# Nanobody variants against a Chondromyces CSD domain-containing protein

The target is a CSD domain-containing protein from Chondromyces.

Target sequence: MATGTVFYFSKDKGMGVIKQDGDDAQVRVLAADIEEPETKHLITGQKVEFEVSAGAEALRALNVRVV

Starting nanobody, numbered sequentially along the chain: DVQLVESGGGLVQAGGSLRLSCAASGFTFSKNNMYWGRQAPGKGREWVSGITYGGGQAAYASSVKGRFTISRDNAKNTLYLQMNNLKPEDTALYYCVKEEITVDVVADDIITIFYWGQGTQVTVSS

Folding the sequences together gives this model.
Amino acid sequence: MATGTVFYFSKDKGMGVIKQDGDDAQVRVLAADIEEPETKHLITGQKVEFEVSAGAEALRALNVRVV
Amino acid sequence: DVQLVESGGGLVQAGGSLRLSCAASGFTFSKNNMYWGRQAPGKGREWVSGITYGGGQAAYASSVKGRFTISRDNAKNTLYLQMNNLKPEDTALYYCVKEEITVDVVADDIITIFYWGQGTQVTVSS
């Protein structure tokens, strides 16, 4: 379980970047991995909880929830 | 200039171990996610392992999970890969990889660039 703050999210491209708490590590997030029932986007400044995993190519945030 | 210099490769018998190192310079190492990749003879490049820049999260390809351990020493600007129980199919050129994520708010774009080192050869004999 990791926490962070949304740095940027492109609604049109369905992807964003989270800055992880503590060390500000940047982690990508995809709209499909957002666990909000109605909304598949994030807003800059939102606080989030997530899991980090390596996908096929790179680390990304999974199971992203706004807190 | 980003520089990634891998070392620690060599010839080893199956079941053996090697520890790879990557000396990084030209960027703030402690602010960058890092990865190991590899390329076996006649095949494309594949991801092996990744680690967040704080060192709190690490991930592994299924083929190496349980045998390889990624780590980093931010004070020494160095990335490591401990490879245990090596198999002939682990034979490859191993690369240190730096991720760079750039957000372009004006273009509404997120650009990810990966910098790859020159590689260090690992050869596992049966």

All structures and outcomes here are model predictions, and none has been checked by experiment.

## G56→L

Binder G56, in CDR2, has no steady contact with the target. With G56→L in place, the binder is predicted to far outbind the starting design. Leucine packs against target G22 and D23, while binder Q57 gains packing and a hydrogen bond with target Q20. The added side chain probably fills empty space and steadies CDR2. This variant becomes the parent sequence.

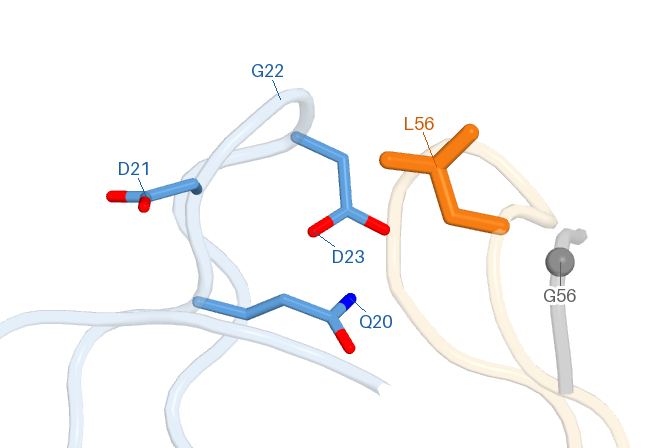
G56→L beside target Q20, D21, G22 and D23, with the old side chain gray, the new one orange and target residues blue. Each close-up shows one of several predicted models, with close polar atoms joined by dashes; only those that persist from model to model count as bonds in the text.

## E99→H

Binder E99, in CDR3, only grazes target Q26, R28 and A58. The swap looks very damaging to predicted binding. Histidine brushes R28 and A58, but binder Q57 loses its hydrogen bond to target Q20, and binder F114 leaves target A58. The acid may have offered a longer-range attraction to R28.

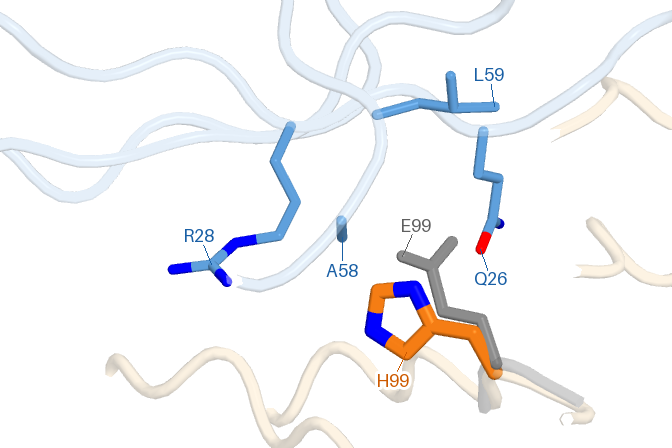
E99→H with target Q26, R28, A58 and L59.

## I110→K

Binder I110, in CDR3, rests on target Y8, M15, G16 and V17. The predicted outcome of lysine here is a large loss of affinity. It keeps much of that packing but brings a positive charge close to target R28, and binder V105 comes off target Y8. Repulsion and a charge on a largely nonpolar patch probably both cost something.

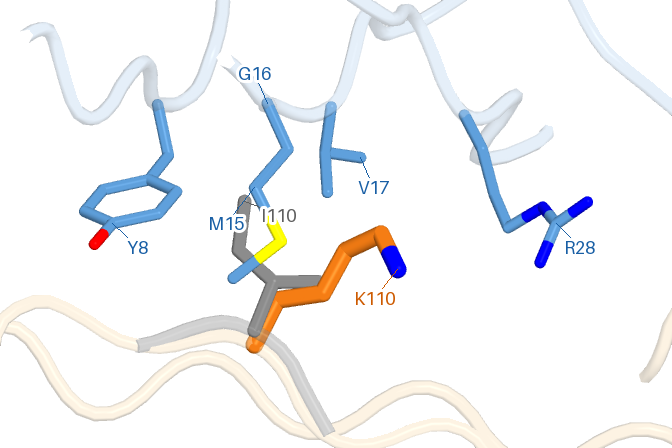
I110→K with target Y8, M15, G16, V17 and R28.

## E99→S

Serine is a smaller replacement for binder E99, which skims target Q26, R28 and A58. The variant shows reduced binding in the model. Serine makes no steady contact, binder Y35 loses its hydrogen bond to the target L59 backbone, and binder Q57 leaves target Q20. Since both small and bulky replacements do worse, the glutamate's charge probably matters.

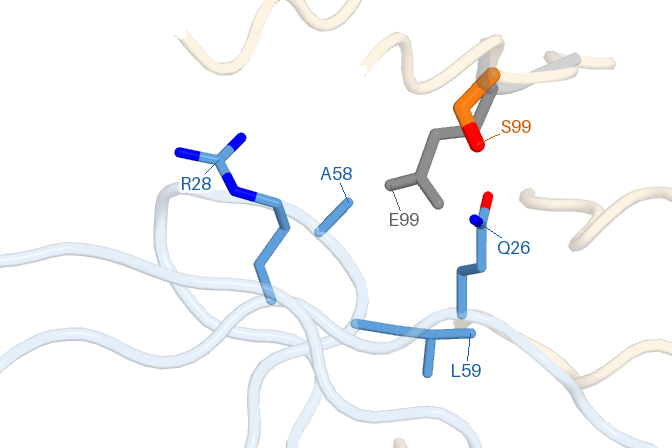
E99→S with target Q26, R28, A58 and L59.

## Y53→R

Binder Y53, in CDR2, lies against target D23, D24 and A25 and hydrogen-bonds to Q26. According to the structural model, Y53→R increases binding. Arginine hydrogen-bonds to the D23 backbone and packs on D23 and A25. Its positive charge likely suits this acidic stretch, although no salt bridge appears in this variant. The swap joins the parent sequence.

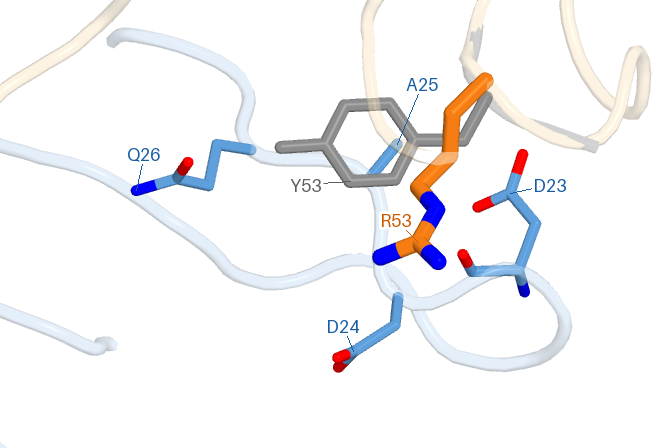
Y53→R with target D23, D24, A25 and Q26.

## T52→P

Binder T52, in CDR2, hydrogen-bonds to target D23 and touches A25. With proline there, the binder is expected to fall far below the parent sequence. Proline contacts target D23 and L59 but cannot donate a hydrogen bond, and binder R53 also loses its bond to the D23 backbone. The rigid ring may distort the loop as well.

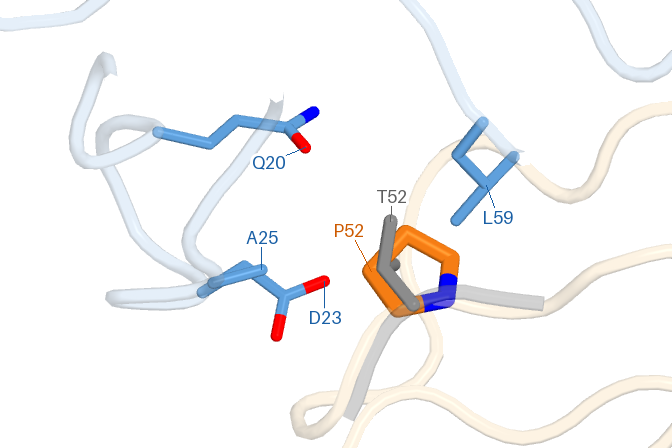
T52→P with target Q20, D23, A25 and L59.

## T112→E

Binder T112, in CDR3, has only glancing contact with target R28. Glutamate here seems binding-neutral in the prediction, and T112 stays. The new side chain packs on R28 and forms a salt bridge, but the pairing may only repay the cost of shedding water.

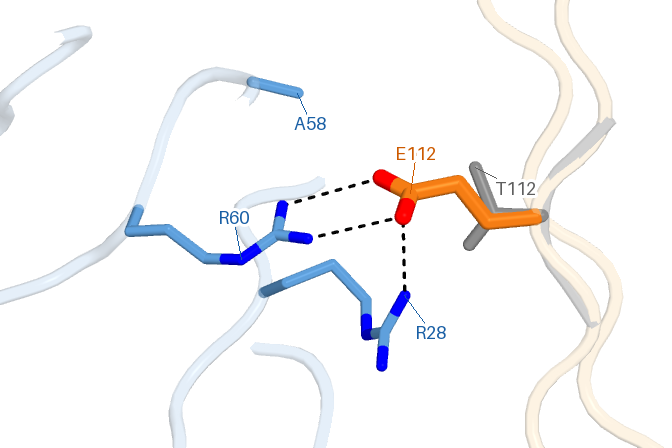
T112→E with target R28, A58 and R60.

## D108→H

Binder D108, in CDR3, hydrogen-bonds to target Y8 and S10 and, through its backbone, to K13; it also sits near the like-charged D12. The prediction for histidine is essentially unchanged affinity. It hydrogen-bonds to D12, but the Y8 and K13 bonds go, as does the salt bridge from binder D109 to target K13. Gains and losses plausibly cancel, and D108 stays.

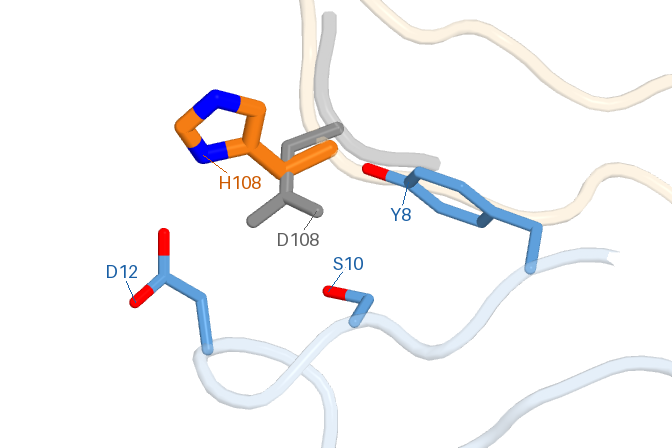
D108→H with target Y8, S10 and D12.

## L56→E

Binder L56 covers target G22 and D23. The glutamate variant shows sharply reduced predicted binding. It still touches D23, now setting acid against acid, while the G22 contact disappears and binder Q57 lets go of target Q20. Repulsion probably compounds the loss of nonpolar packing.

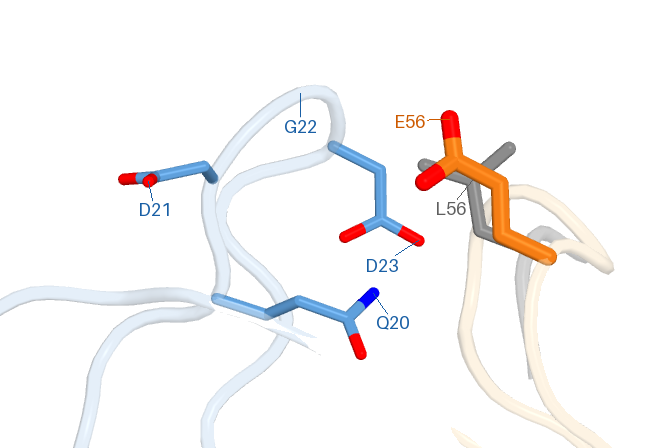
L56→E with target Q20, D21, G22 and D23.

## R53→L + I110→L

Binder R53 contacts target D23 and A25, and binder I110 sits on target Y8, M15, G16 and V17. According to the model, the pair greatly decreases binding. L53 keeps the packing but loses the charge and the hydrogen bond to the D23 backbone, while L110 trades Y8 for target R28. Either swap could be responsible.

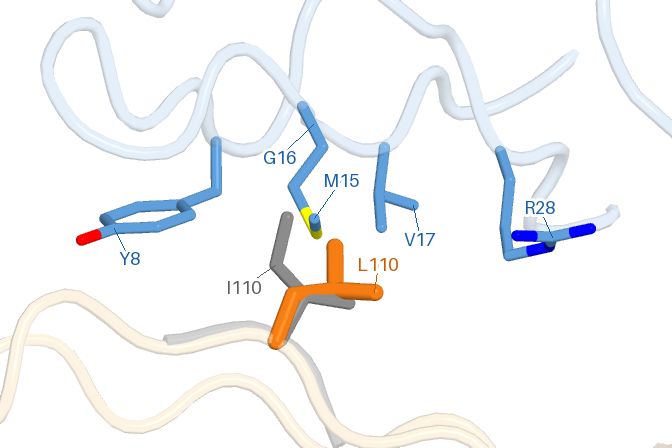
I110→L with target Y8, M15, G16, V17 and R28.

## G50→K + I110→D

Binder G50, in CDR2, lies just within reach of target L59, and binder I110 covers the patch from target Y8 to V17. With both swaps, the binder is predicted to badly underperform the parent sequence. The model cannot place it reliably, so there are no contacts to interpret. Crowding by lysine and an acid on a nonpolar surface are both plausible causes.

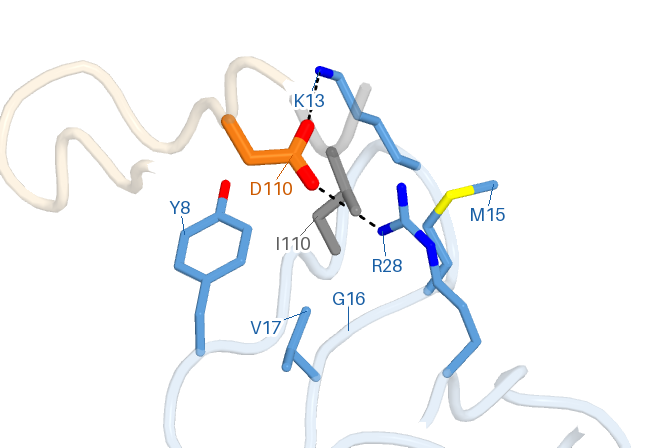
I110→D with target Y8, K13, M15, G16, V17 and R28.

## L56→K

This swap puts a positive charge where binder L56 meets target G22 and D23. It seems to hurt predicted binding. Lysine only skims target Q20 and D23, binder T52 loses its hydrogen bond to D23, and binder Q57 leaves Q20. With both charges doing worse than leucine, nonpolar packing is probably what counts here.

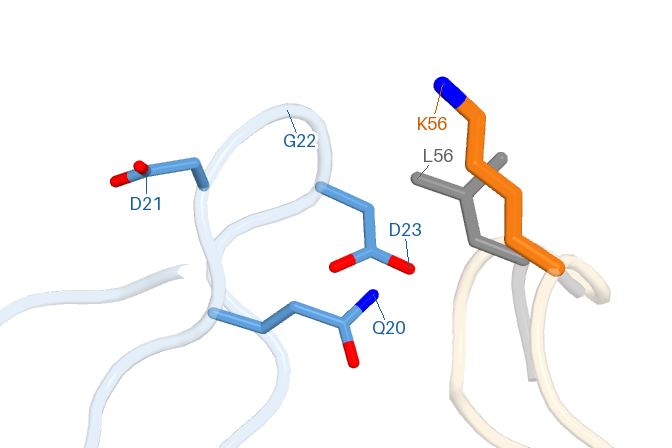
L56→K with target Q20, D21, G22 and D23.

## N32→H + Q57→S

Binder N32, in CDR1, makes no lasting target contact, while binder Q57, in CDR2, hydrogen-bonds to target Q20 and packs on Q20 and V52. The predicted outcome is a gain of affinity. H32 also stays clear of the target, and S57 keeps the Q20 bond and V52 contact. The backbone of binder L56 gains a hydrogen bond to target D23, while binder R53 loses its own. Serine may let CDR2 settle differently, but neither swap is tested alone. Both enter the parent sequence.

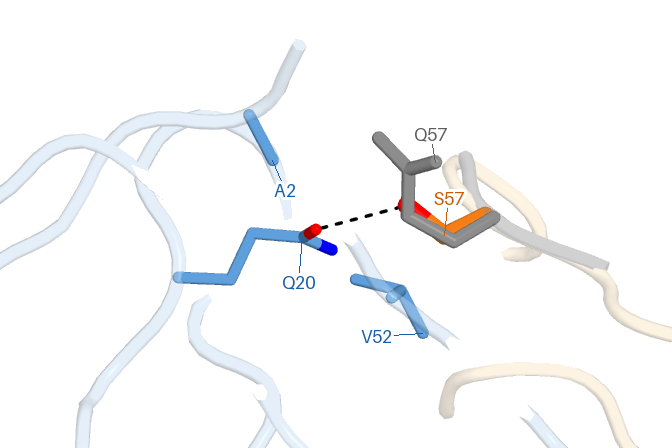
Q57→S with target A2, Q20 and V52.

## I110→V

Valine shortens binder I110 where it meets target Y8, M15, G16 and V17. The variant shows about the same modelled binding, and I110 stays. Valine reaches all the same residues, suggesting that a slightly smaller branched, nonpolar side chain is enough.

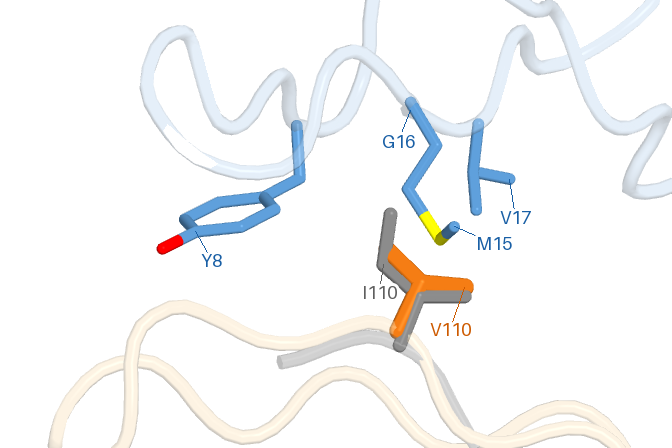
I110→V with target Y8, M15, G16 and V17.

## N33→V

Binder N33, in CDR1, hydrogen-bonds to the backbone of target Q26 and packs on L59. According to the model, valine greatly decreases binding. It only grazes target A25, Q26 and L59, and binder I101 loses contact with target R28. The asparagine amide probably anchors the loop in a way valine cannot.

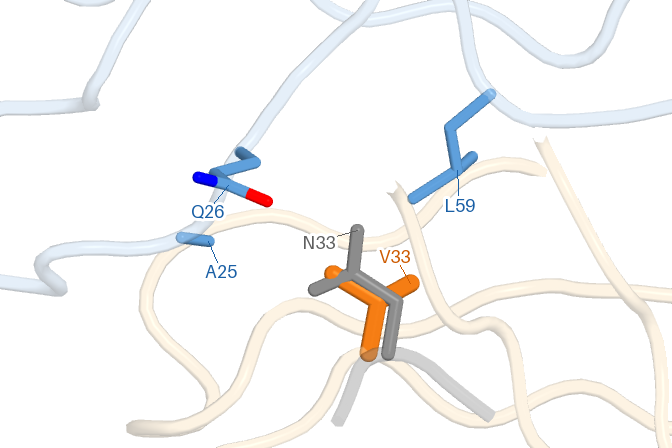
N33→V with target A25, Q26 and L59.

## Y35→F

Binder Y35, in CDR1, packs on target A58 and L59 and hydrogen-bonds to the L59 backbone. With phenylalanine, the binder is predicted to match the parent sequence, which keeps Y35. The packing survives without the hydroxyl, and binder T112 gains a hydrogen bond to target R28. The ring seems to be the useful part.

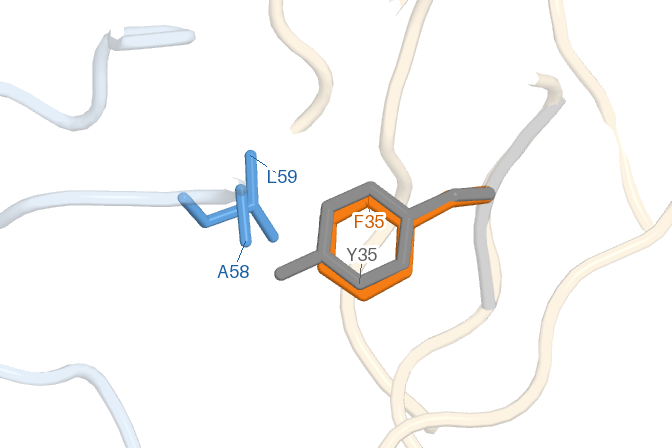
Y35→F with target A58 and L59.

## I101→Q

Binder I101, in CDR3, leans on target Q26 and R28. Glutamine looks neutral for predicted binding, so I101 stays. A hydrogen bond to Q26 replaces the packing, and binder R53 and T112 gain bonds to target D23 and R28, respectively. This polar surface apparently accepts either kind of contact.

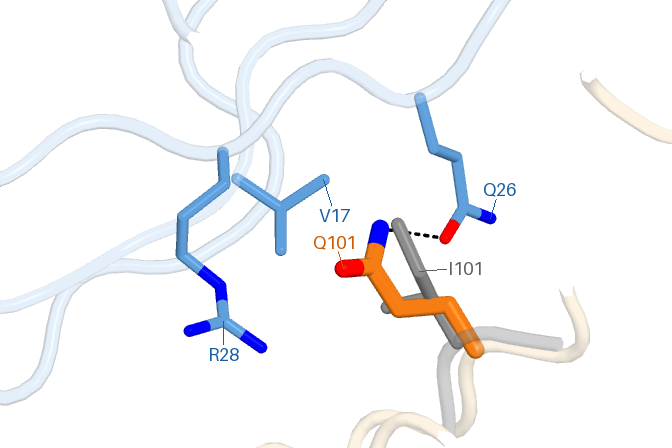
I101→Q with target V17, Q26 and R28.

## K31→D

Binder K31, in CDR1, has no steady target contact. No real change in affinity is predicted for aspartate, and K31 stays. The new side chain also makes no steady contact, which likely explains why reversing the charge matters so little.

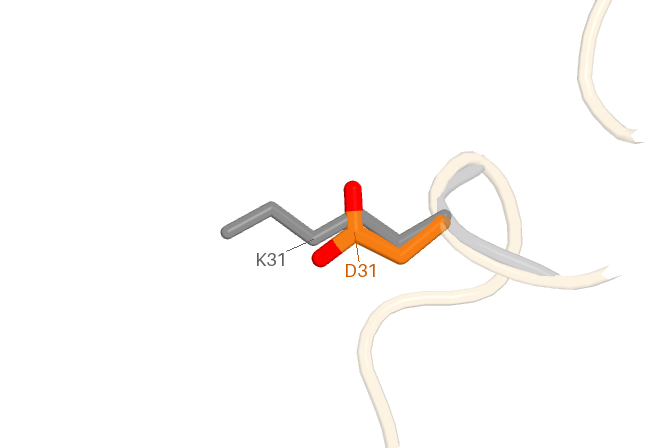
K31→D, with no target residue close enough to draw.

## T112→D

Aspartate offers a short acid where binder T112 grazes target R28. The variant shows essentially unchanged binding in the model, and T112 stays. Like glutamate, it forms a salt bridge with R28, so this pairing appears to add little at either length.

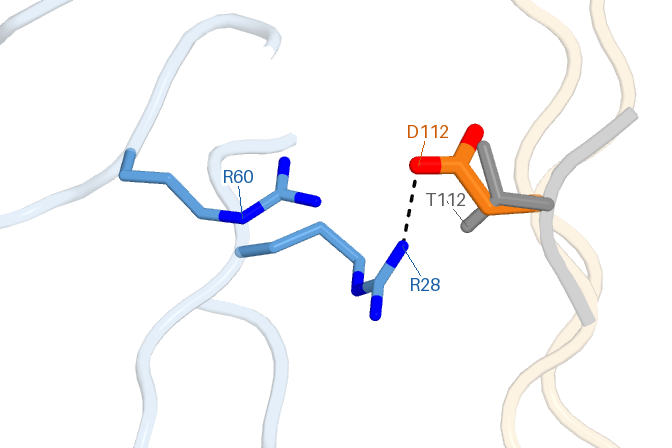
T112→D with target R28 and R60.

## The resulting design

The best design carries N32→H + Y53→R + G56→L + Q57→S. It is predicted to bind far better than the start, with a confidently modelled interface in which binder R53 forms a salt bridge with target D24.

Final sequence: DVQLVESGGGLVQAGGSLRLSCAASGFTFSKHNMYWGRQAPGKGREWVSGITRGGLSAAYASSVKGRFTISRDNAKNTLYLQMNNLKPEDTALYYCVKEEITVDVVADDIITIFYWGQGTQVTVSS

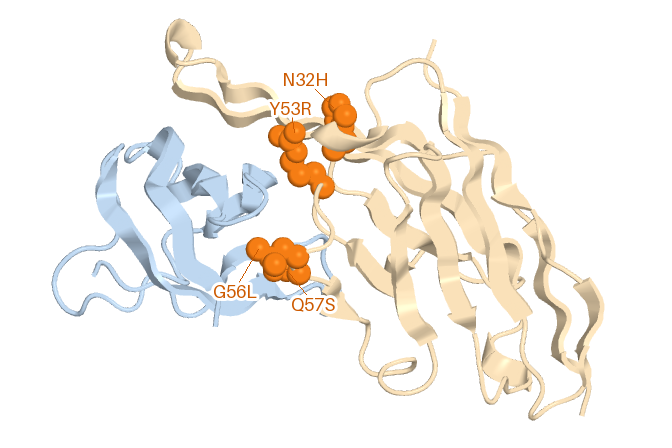
The whole final complex, with the target pale blue, the binder pale orange and side chains that differ from the start as orange spheres.

## What this target wants

Around the target's acidic G22–A25 stretch, the predictions favor a binder with nonpolar leucine at 56, arginine at 53 and a hydrogen-bonding threonine at 52. Serine at 57 maintains contact with target Q20 and V52, though its benefit cannot be separated from that of binder H32.

On the target's Y8, M15, G16 and V17 patch, they favor isoleucine or valine at binder position 110. They also favor keeping binder N33 for the target Q26 backbone, an aromatic ring at 35 against target A58 and L59, and glutamate at 99 despite its sparse contacts.

The swaps to avoid, by these predictions, are either charge at binder position 56, lysine at 110, proline at 52, valine at 33, and histidine or serine at 99. Binder positions 31, 101, 108 and 112 tolerate the swaps tried, but new salt bridges from 112 to target R28 bring no predicted gain.